Designing a nanobody against a Gordonia DNA-binding protein

The target is a DNA-binding protein from Gordonia, possibly a single domain of it: MTQTRKTATISLSEVRAMCEREAVVELRPALRIFGISEPTGYRMAKYCPDQLPFKVLRVGSRYKVPTASLLAALDIPAADADRQLTA

The starting nanobody, numbered sequentially rather than by an antibody scheme, is: QVQLQESGGGLVEAGGSLRLSCLGSGLISEFDMIGWFRQAPGKEREFVASIFAIDDTTNYADSVKGRFTISRDNAKNTVYLQMSSLKPEDTAVYYCAGHKTGERAVWGQGTQVTVSS

Here is the predicted structure of the unmutated complex.
């Protein structure tokens, strides 16, 4: 099936795949998982990062989200069980 | 540790309304964000709505915007999901989730919502 949505909610399978490849992810994908708008999410990351459902690291002018924190926020096992679901 | 329990699910006709409740065994104000997810048969669990503890800012999946409203009543230790204009596509088990930054999310057991045409 052809991808037709431009701003669609990211699937849990896509989250697991992203987390297997990276130790951190960009803030924008993490926000999409929780339906948090970019204006709200970037404001929270700057002023109230301890109120987001995941940890945020500031790297220069960019925000990163540790993948372990994102998986914990979704209660997704970190590794082998997810491979069976995504493979 | 706070446990969450959903209630209010049931069978409703398309176009109808239903209100779900999420009650905490301890203070739900200890969570940074509380939200609702749902899982339809054969599908992955997906985000529905959430509310931030600090300022009650709400977030919604595109598929439910304008139809669902999340709210919080700290005095009753409860988060609500008011669902209106329900569609058969909204049929799912609805889960309440509580989030504290950097910690494993707390999930309820789920409540079934079935929307018949």
């Amino acid at each position: 099936m052809t991808q037709t949505r431009k701003t669609a909610t990211i699937s849990l399978s896509e989250v697991r795949a992203m987390c297997e490849r990276e130790a951190v992810v960009e803030l924008r994908p993490a926000l999409r998982i929780f339906g948090i708008s970019e204006p709200t999410g970037y404001r929270m990351a700057k002023y109230c990062p301890d109120q987001l459902p995941f940890k945020v690291l500031r790297v220069g002018s960019r925000y990163k989200v540790p993948t372990a924190s994102l998986l914990a926020a979704l209660d997704i096992p970190a590794a082998d069980a997810d491979r069976q679901l995504t493979a | 540790q706070v446990q969450l329990q959903e209630s209010g699910g049931g069978l409703v006709e398309a176009g109808g309304s239903l209100r779900l409740s999420c009650l905490g065994s301890g203070l739900i104000s200890e969570f940074d964000m509380i939200g609702w997810f749902r899982q339809a048969p054969g599908k992955e669990r997906e985000f529905v709505a959430s509310i931030f503890a600090i300022d009650d800012t709400t977030n919604y999946a595109d598929s439910v915007k304008g139809r669902f409203t999340i709210s919080r009543d700290n005095a009753k230790n409860t988060v609500y999901l008011q669902m209106s204009s329900l569609k058969p596509e909204d049929t799912a088990v609805y889960y309440c989730a509580g989030h504290k930054t950097g910690e494993r999310a707390v999930w309820g057991q789920g409540t079934q919502v079935t929307v018949s045409s």

Nothing here has been measured: every structure and every effect on binding is a computed prediction.

1. Problem: How would you describe the impact of F52Y in CDR2 together with T101F in CDR3? Solution: Strongly negative, by prediction. In the starting design, F52 packs against target I36, M44 and L52, while T101 hydrogen-bonds to the backbone of target D50 and L52. The variant cannot be placed reliably on the target, and this pairing does not show which substitution is responsible.

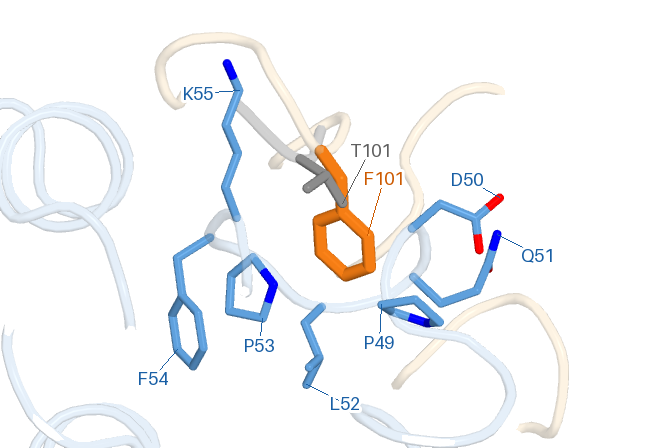
T101F laid onto the earlier design's pose near target D50, L52 and K55, with the old side chain gray, the new one orange and target residues blue. These views use one predicted model apiece and draw its polar contacts as dashes; the description keeps to bonds found in a majority of the models.

2. Problem: Does F52Y on its own hurt binding? Solution: Yes, predicted binding falls sharply, and again no dependable complex emerges. Tyrosine adds only a hydroxyl, but the target's I36, M44 and L52 form a greasy patch that probably has little room or hydrogen bonding to offer it. This substitution is enough to account for the previous result, leaving the effect of T101F unknown.

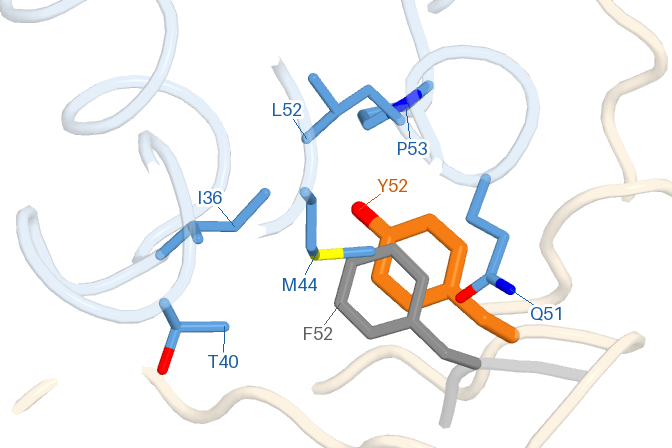
F52Y beside target I36, M44 and L52.

3. Problem: Evaluate I54P in CDR2: better binder, worse binder, or equivalent? Solution: A much worse binder, as modelled. I54 rests against target C48 and Q51, whereas the proline variant has no trustworthy binding geometry. Proline shortens the side chain's reach, removes the backbone NH and restricts the loop's shape, any of which could matter.

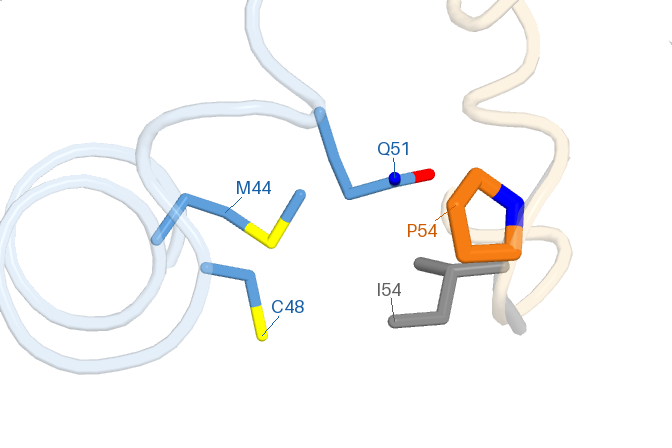
I54P laid onto the earlier design's pose, near target M44, C48 and Q51.

4. Problem: What impact does F52I have on binding? Solution: A large negative one is predicted. Isoleucine keeps the position hydrophobic, yet the variant's placement becomes uncertain. Greasiness alone is apparently not enough: a short side chain that branches near the backbone may be unable to span target I36, M44 and L52 as the flat ring does.

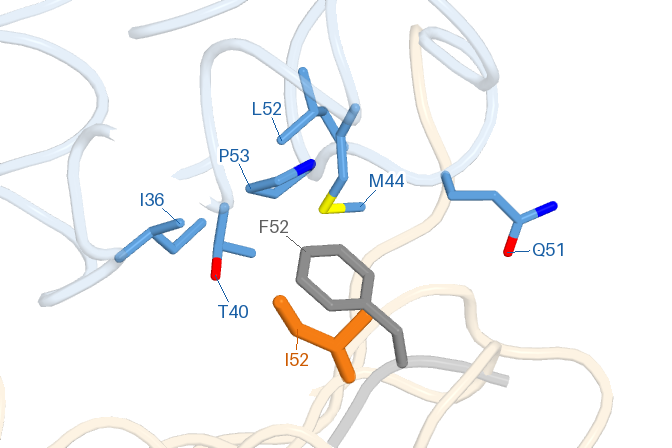
F52I with target I36, M44 and L52 around it.

5. Problem: Do D32A in CDR1 and A105I in CDR3 hurt binding? Solution: Yes, they are expected to hurt it badly. Beforehand, binder D32 leans on target Q51, and A105 packs against target A73 while making a backbone hydrogen bond with target A72. Isoleucine might crowd that close approach to a target helix, but with paired substitutions and no reliable complex, the cause stays open.

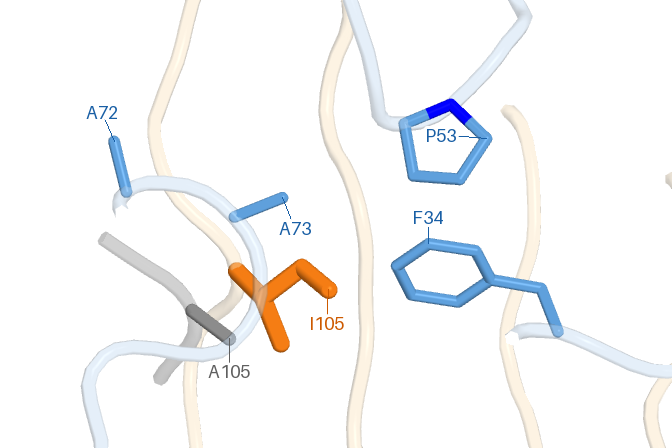
A105I near target A72 and A73.

6. Problem: Evaluate F52L with E103Y in CDR3: better, worse, or equivalent? Solution: A worse binder in the prediction. Leucine replaces the ring that sits on the target's hydrophobic patch, and tyrosine replaces a glutamate that only grazes target A72 and A73. The resulting structure is too uncertain to yield new contacts or to separate the substitutions.

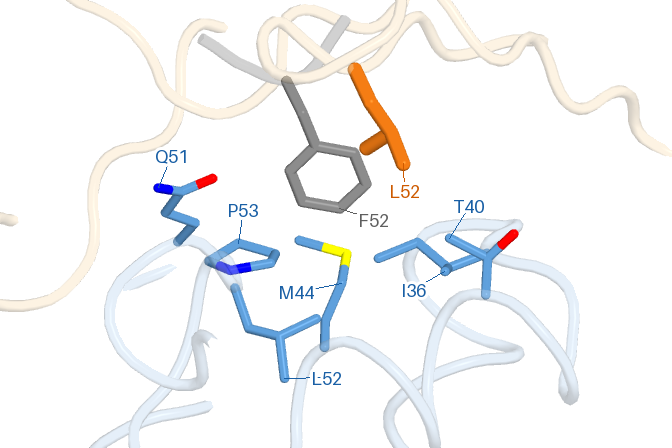
F52L next to target I36, M44 and L52.

7. Problem: How would you describe the impact of N59I in CDR2 combined with E103F? Solution: Strongly negative, according to the model. N59 lies against target G35 and I36, and E103 sits at the fringe of the interface. Both substitutions exchange a polar side chain for a hydrophobic one, but the variant finds no convincing position on the target, so neither can be singled out.

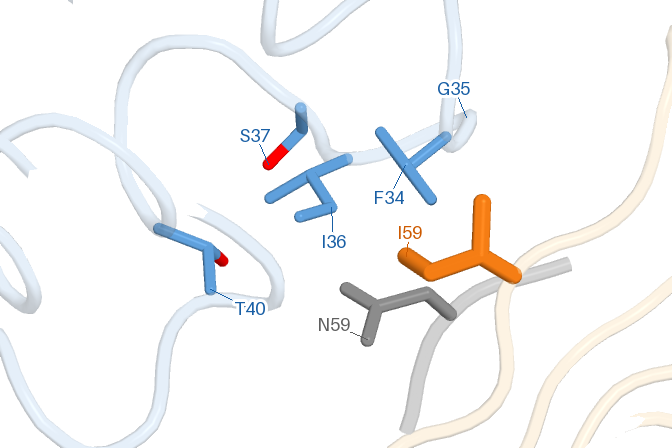
N59I near target G35, I36 and S37.

8. Problem: Does F52L alone hurt binding? Solution: Yes, predicted binding weakens, though less than with tyrosine or isoleucine. Leucine still touches target M44 but loses target I36 and L52, suggesting that it covers only part of the surface phenylalanine fills. The decline resembles that in variant 6, so E103Y is not needed to explain that result. The starting nanobody remains the best design so far.

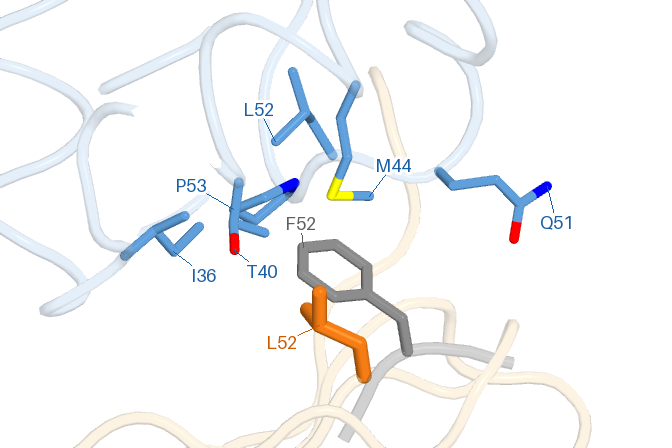
F52L and the target's I36, M44 and L52.

9. Problem: Evaluate D32G with N59E: better binder, worse binder, or equivalent? Solution: A better binder, by prediction. G32 merely brushes target D50 and Q51, while E59 gives up target G35, keeps I36, and forms hydrogen bonds with target S37 and T40. Elsewhere, binder A53 gains a backbone hydrogen bond to target Q51, and binder M33 and F37 let go of target F34.

Glutamate's reach toward those hydroxyls may help, as may glycine's flexibility, but the credit cannot be divided. Both substitutions carry forward into the new best design so far.

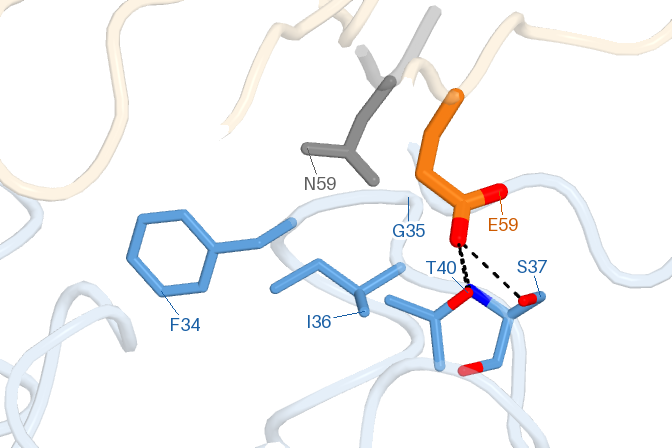
N59E alongside target I36, S37 and T40.

10. Problem: What is the impact of I54L and D55Y, both in CDR2? Solution: Negative, the prediction says. Leucine keeps what isoleucine has in the best design so far: packing against target M44, C48 and Q51, and a backbone hydrogen bond to Q51. D55 only skims target M44, and tyrosine finds no lasting partner. Binder A53 loses its bond to target Q51, though binder E44 gains hydrogen bonds to target S13. These mixed changes do not clearly explain the decline.

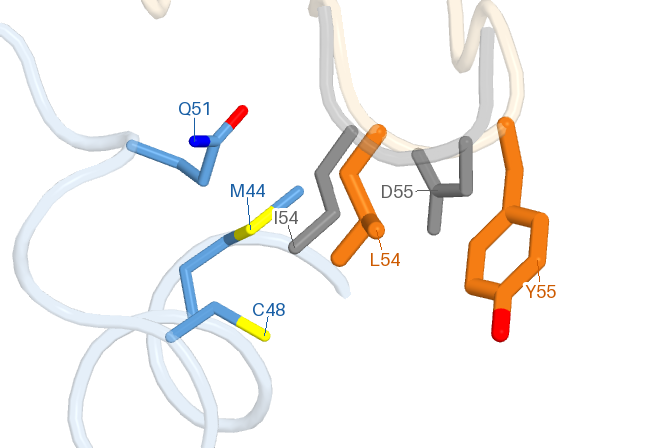
I54L and D55Y near target M44, C48 and Q51.

11. Problem: Does T101A hurt binding? Solution: No, modelled binding is essentially unchanged. T101 hydrogen-bonds to the backbone of target D50 and L52 and packs against target D50, F54 and K55. Alanine retains the packing on D50 and a backbone-to-backbone bond with L52, which suggests that the threonine hydroxyl is dispensable. With no clear gain, T101 stays.

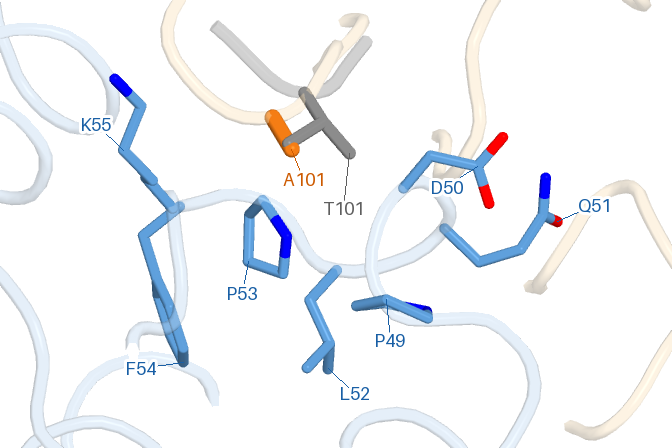
T101A beside target D50, L52, F54 and K55.

12. Problem: Evaluate E59T: better, worse, or equivalent? Solution: A better binder, as computed. Threonine abandons glutamate's hydrogen bonds to target S37 and T40, instead bonding to the backbone of target F34 and packing against target G35 and I36. Binder M33 regains target F34, and binder F37 picks up target L74. A compact side chain with a hydroxyl seems to suit this turn in the target better than a long, charged one. T59 joins the best design so far.

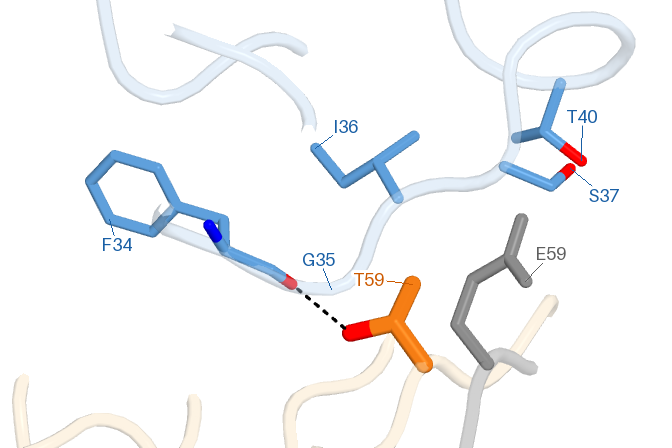
E59T near target F34, G35, I36, S37 and T40.

13. Problem: How would you describe the impact of A105P in CDR3? Solution: Positive, by prediction. Proline has no backbone NH, and alanine's hydrogen bond with target A72 disappears, but the ring packs against target A73 and D75. Nearby, binder G102 gains a backbone hydrogen bond with target P53, and T101 shifts its packing from target D50 to F54. Proline may be holding CDR3 in a shape that fits the target. P105 carries forward.

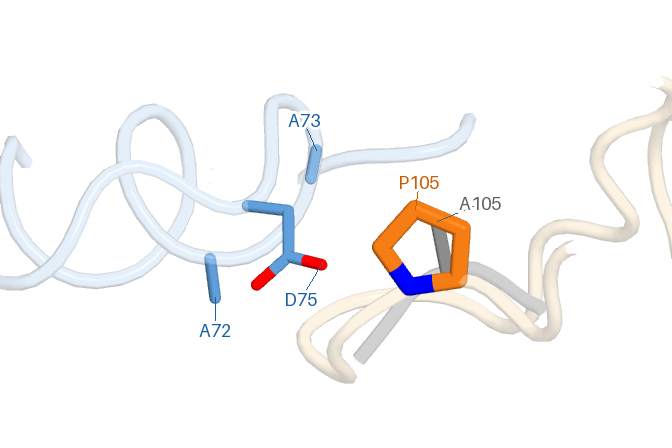
A105P with target A72, A73 and D75.

14. Problem: Do A53V in CDR2 and E103M in CDR3 hurt binding? Solution: No, predicted binding stays about the same. Before and after, binder position 53 hardly reaches target Q51, and position 103 hardly reaches target A72 and A73. The added hydrophobic surface presumably has little to settle against. Binder R45 gains contact with target L12 without evident benefit, and neither substitution is kept.

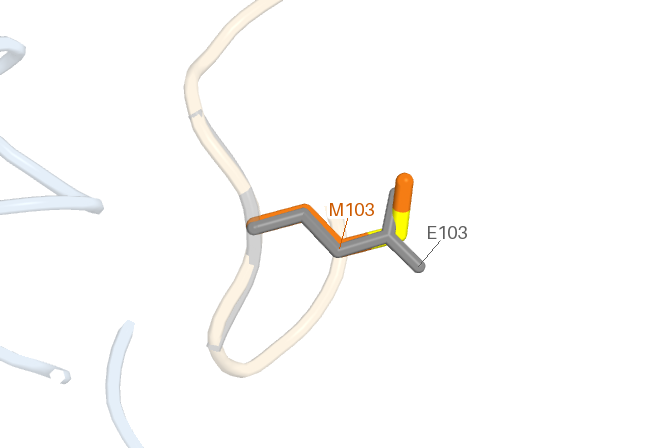
E103M, with no target residue close enough to be drawn.

15. Problem: Evaluate I54Y: better binder, worse binder, or equivalent? Solution: A worse binder, as modelled. The backbone hydrogen bond to target Q51 survives, but the side-chain packing against target M44, C48 and Q51 is gone. The larger, rigid ring apparently cannot nestle where isoleucine does. A new bond from binder H99 to the backbone of target A73 does not make up the difference.

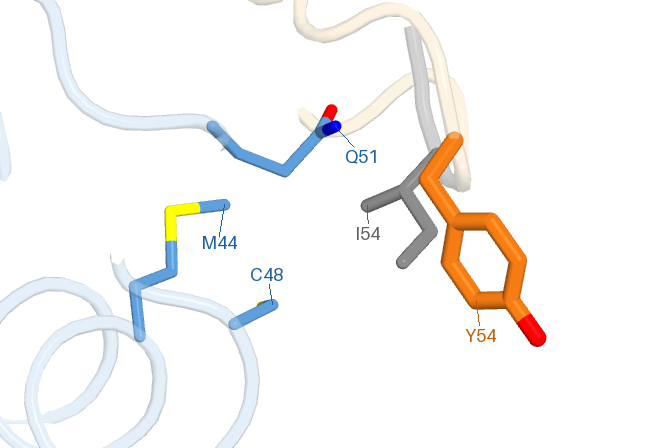
I54Y near target M44, C48 and Q51.

16. Problem: What impact does T101I have on binding? Solution: A negative one is predicted. Isoleucine packs against target D50, F54 and K55, but threonine's hydrogen bonds to the backbone of target D50 and L52 vanish. Binder G102 also loses its bond with target P53, although binder E44 gains a salt bridge with target R16. Since alanine was tolerated in an earlier design, the likely trouble is extra bulk pushing the loop away from the target backbone.

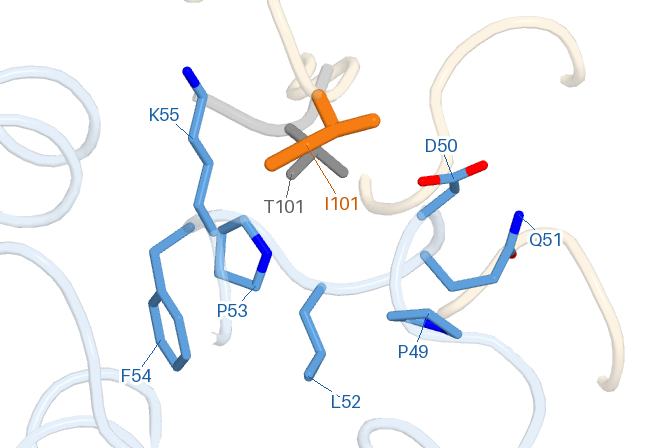
T101I beside target D50, L52, F54 and K55.

17. Problem: Does G102V in CDR3 hurt binding? Solution: Yes, predicted binding drops steeply. Glycine's backbone hydrogen bond with target P53 gives way to valine packing on target K55. Binder T101 loses contact with target F54, and binder R104 with target A72. Glycine permits close approaches and backbone angles that valine disfavors, so the loop probably needs that freedom.

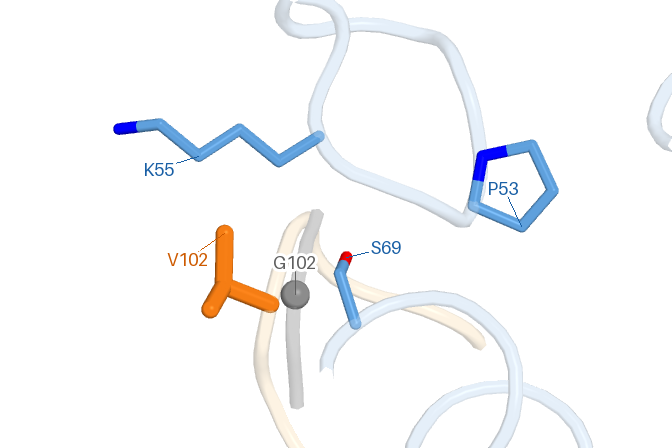
G102V near target P53, K55 and S69.

The best design overall is variant 13, which differs from the start by D32G, N59T and A105P. It is predicted to bind far better than the starting nanobody, with a confidently modelled interface.

Its sequence is: QVQLQESGGGLVEAGGSLRLSCLGSGLISEFGMIGWFRQAPGKEREFVASIFAIDDTTTYADSVKGRFTISRDNAKNTVYLQMSSLKPEDTAVYYCAGHKTGERPVWGQGTQVTVSS

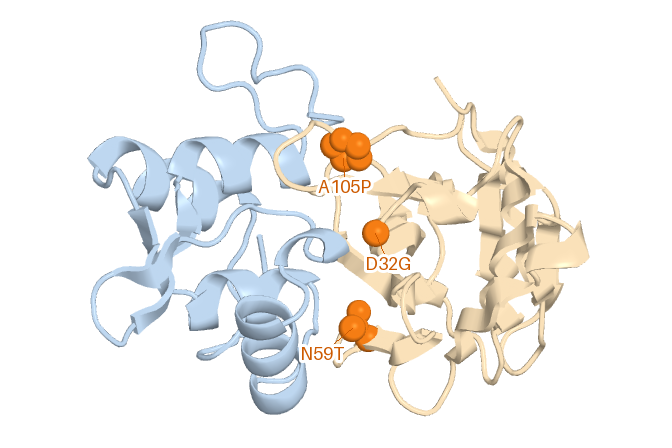
The whole final complex, with the target pale blue, the binder pale orange and side chains that differ from the start shown as orange spheres.

What does this target want from a binder? In CDR2, the predictions favor closely fitted hydrophobic side chains: phenylalanine at 52 against target I36, M44, Q51 and L52, and isoleucine at 54 against target M44, C48 and Q51. At 59 they favor a small polar residue, threonine, that can bond to the backbone of target F34.

In CDR3, they favor a small residue at 101 and glycine at 102, lying close to the target backbone from D50 to P53, and proline at 105 against target A73 and D75. Glycine at 32 in CDR1 belongs to the best design, but its own contribution is unknown.

Untested positions complete the modelled interface. Binder M33, F37, F47 and H99 cover the target's hydrophobic F34, P53 and L74. Binder R104 and W107 engage target D75, while binder E44 and R45 hydrogen-bond to target L12 and S13, and to L74, respectively.

The predictions argue against tyrosine, isoleucine or leucine at binder position 52, proline or tyrosine at 54, isoleucine at 101 and valine at 102. Adding hydrophobic bulk at the peripheral positions 53 and 103 brings no expected gain.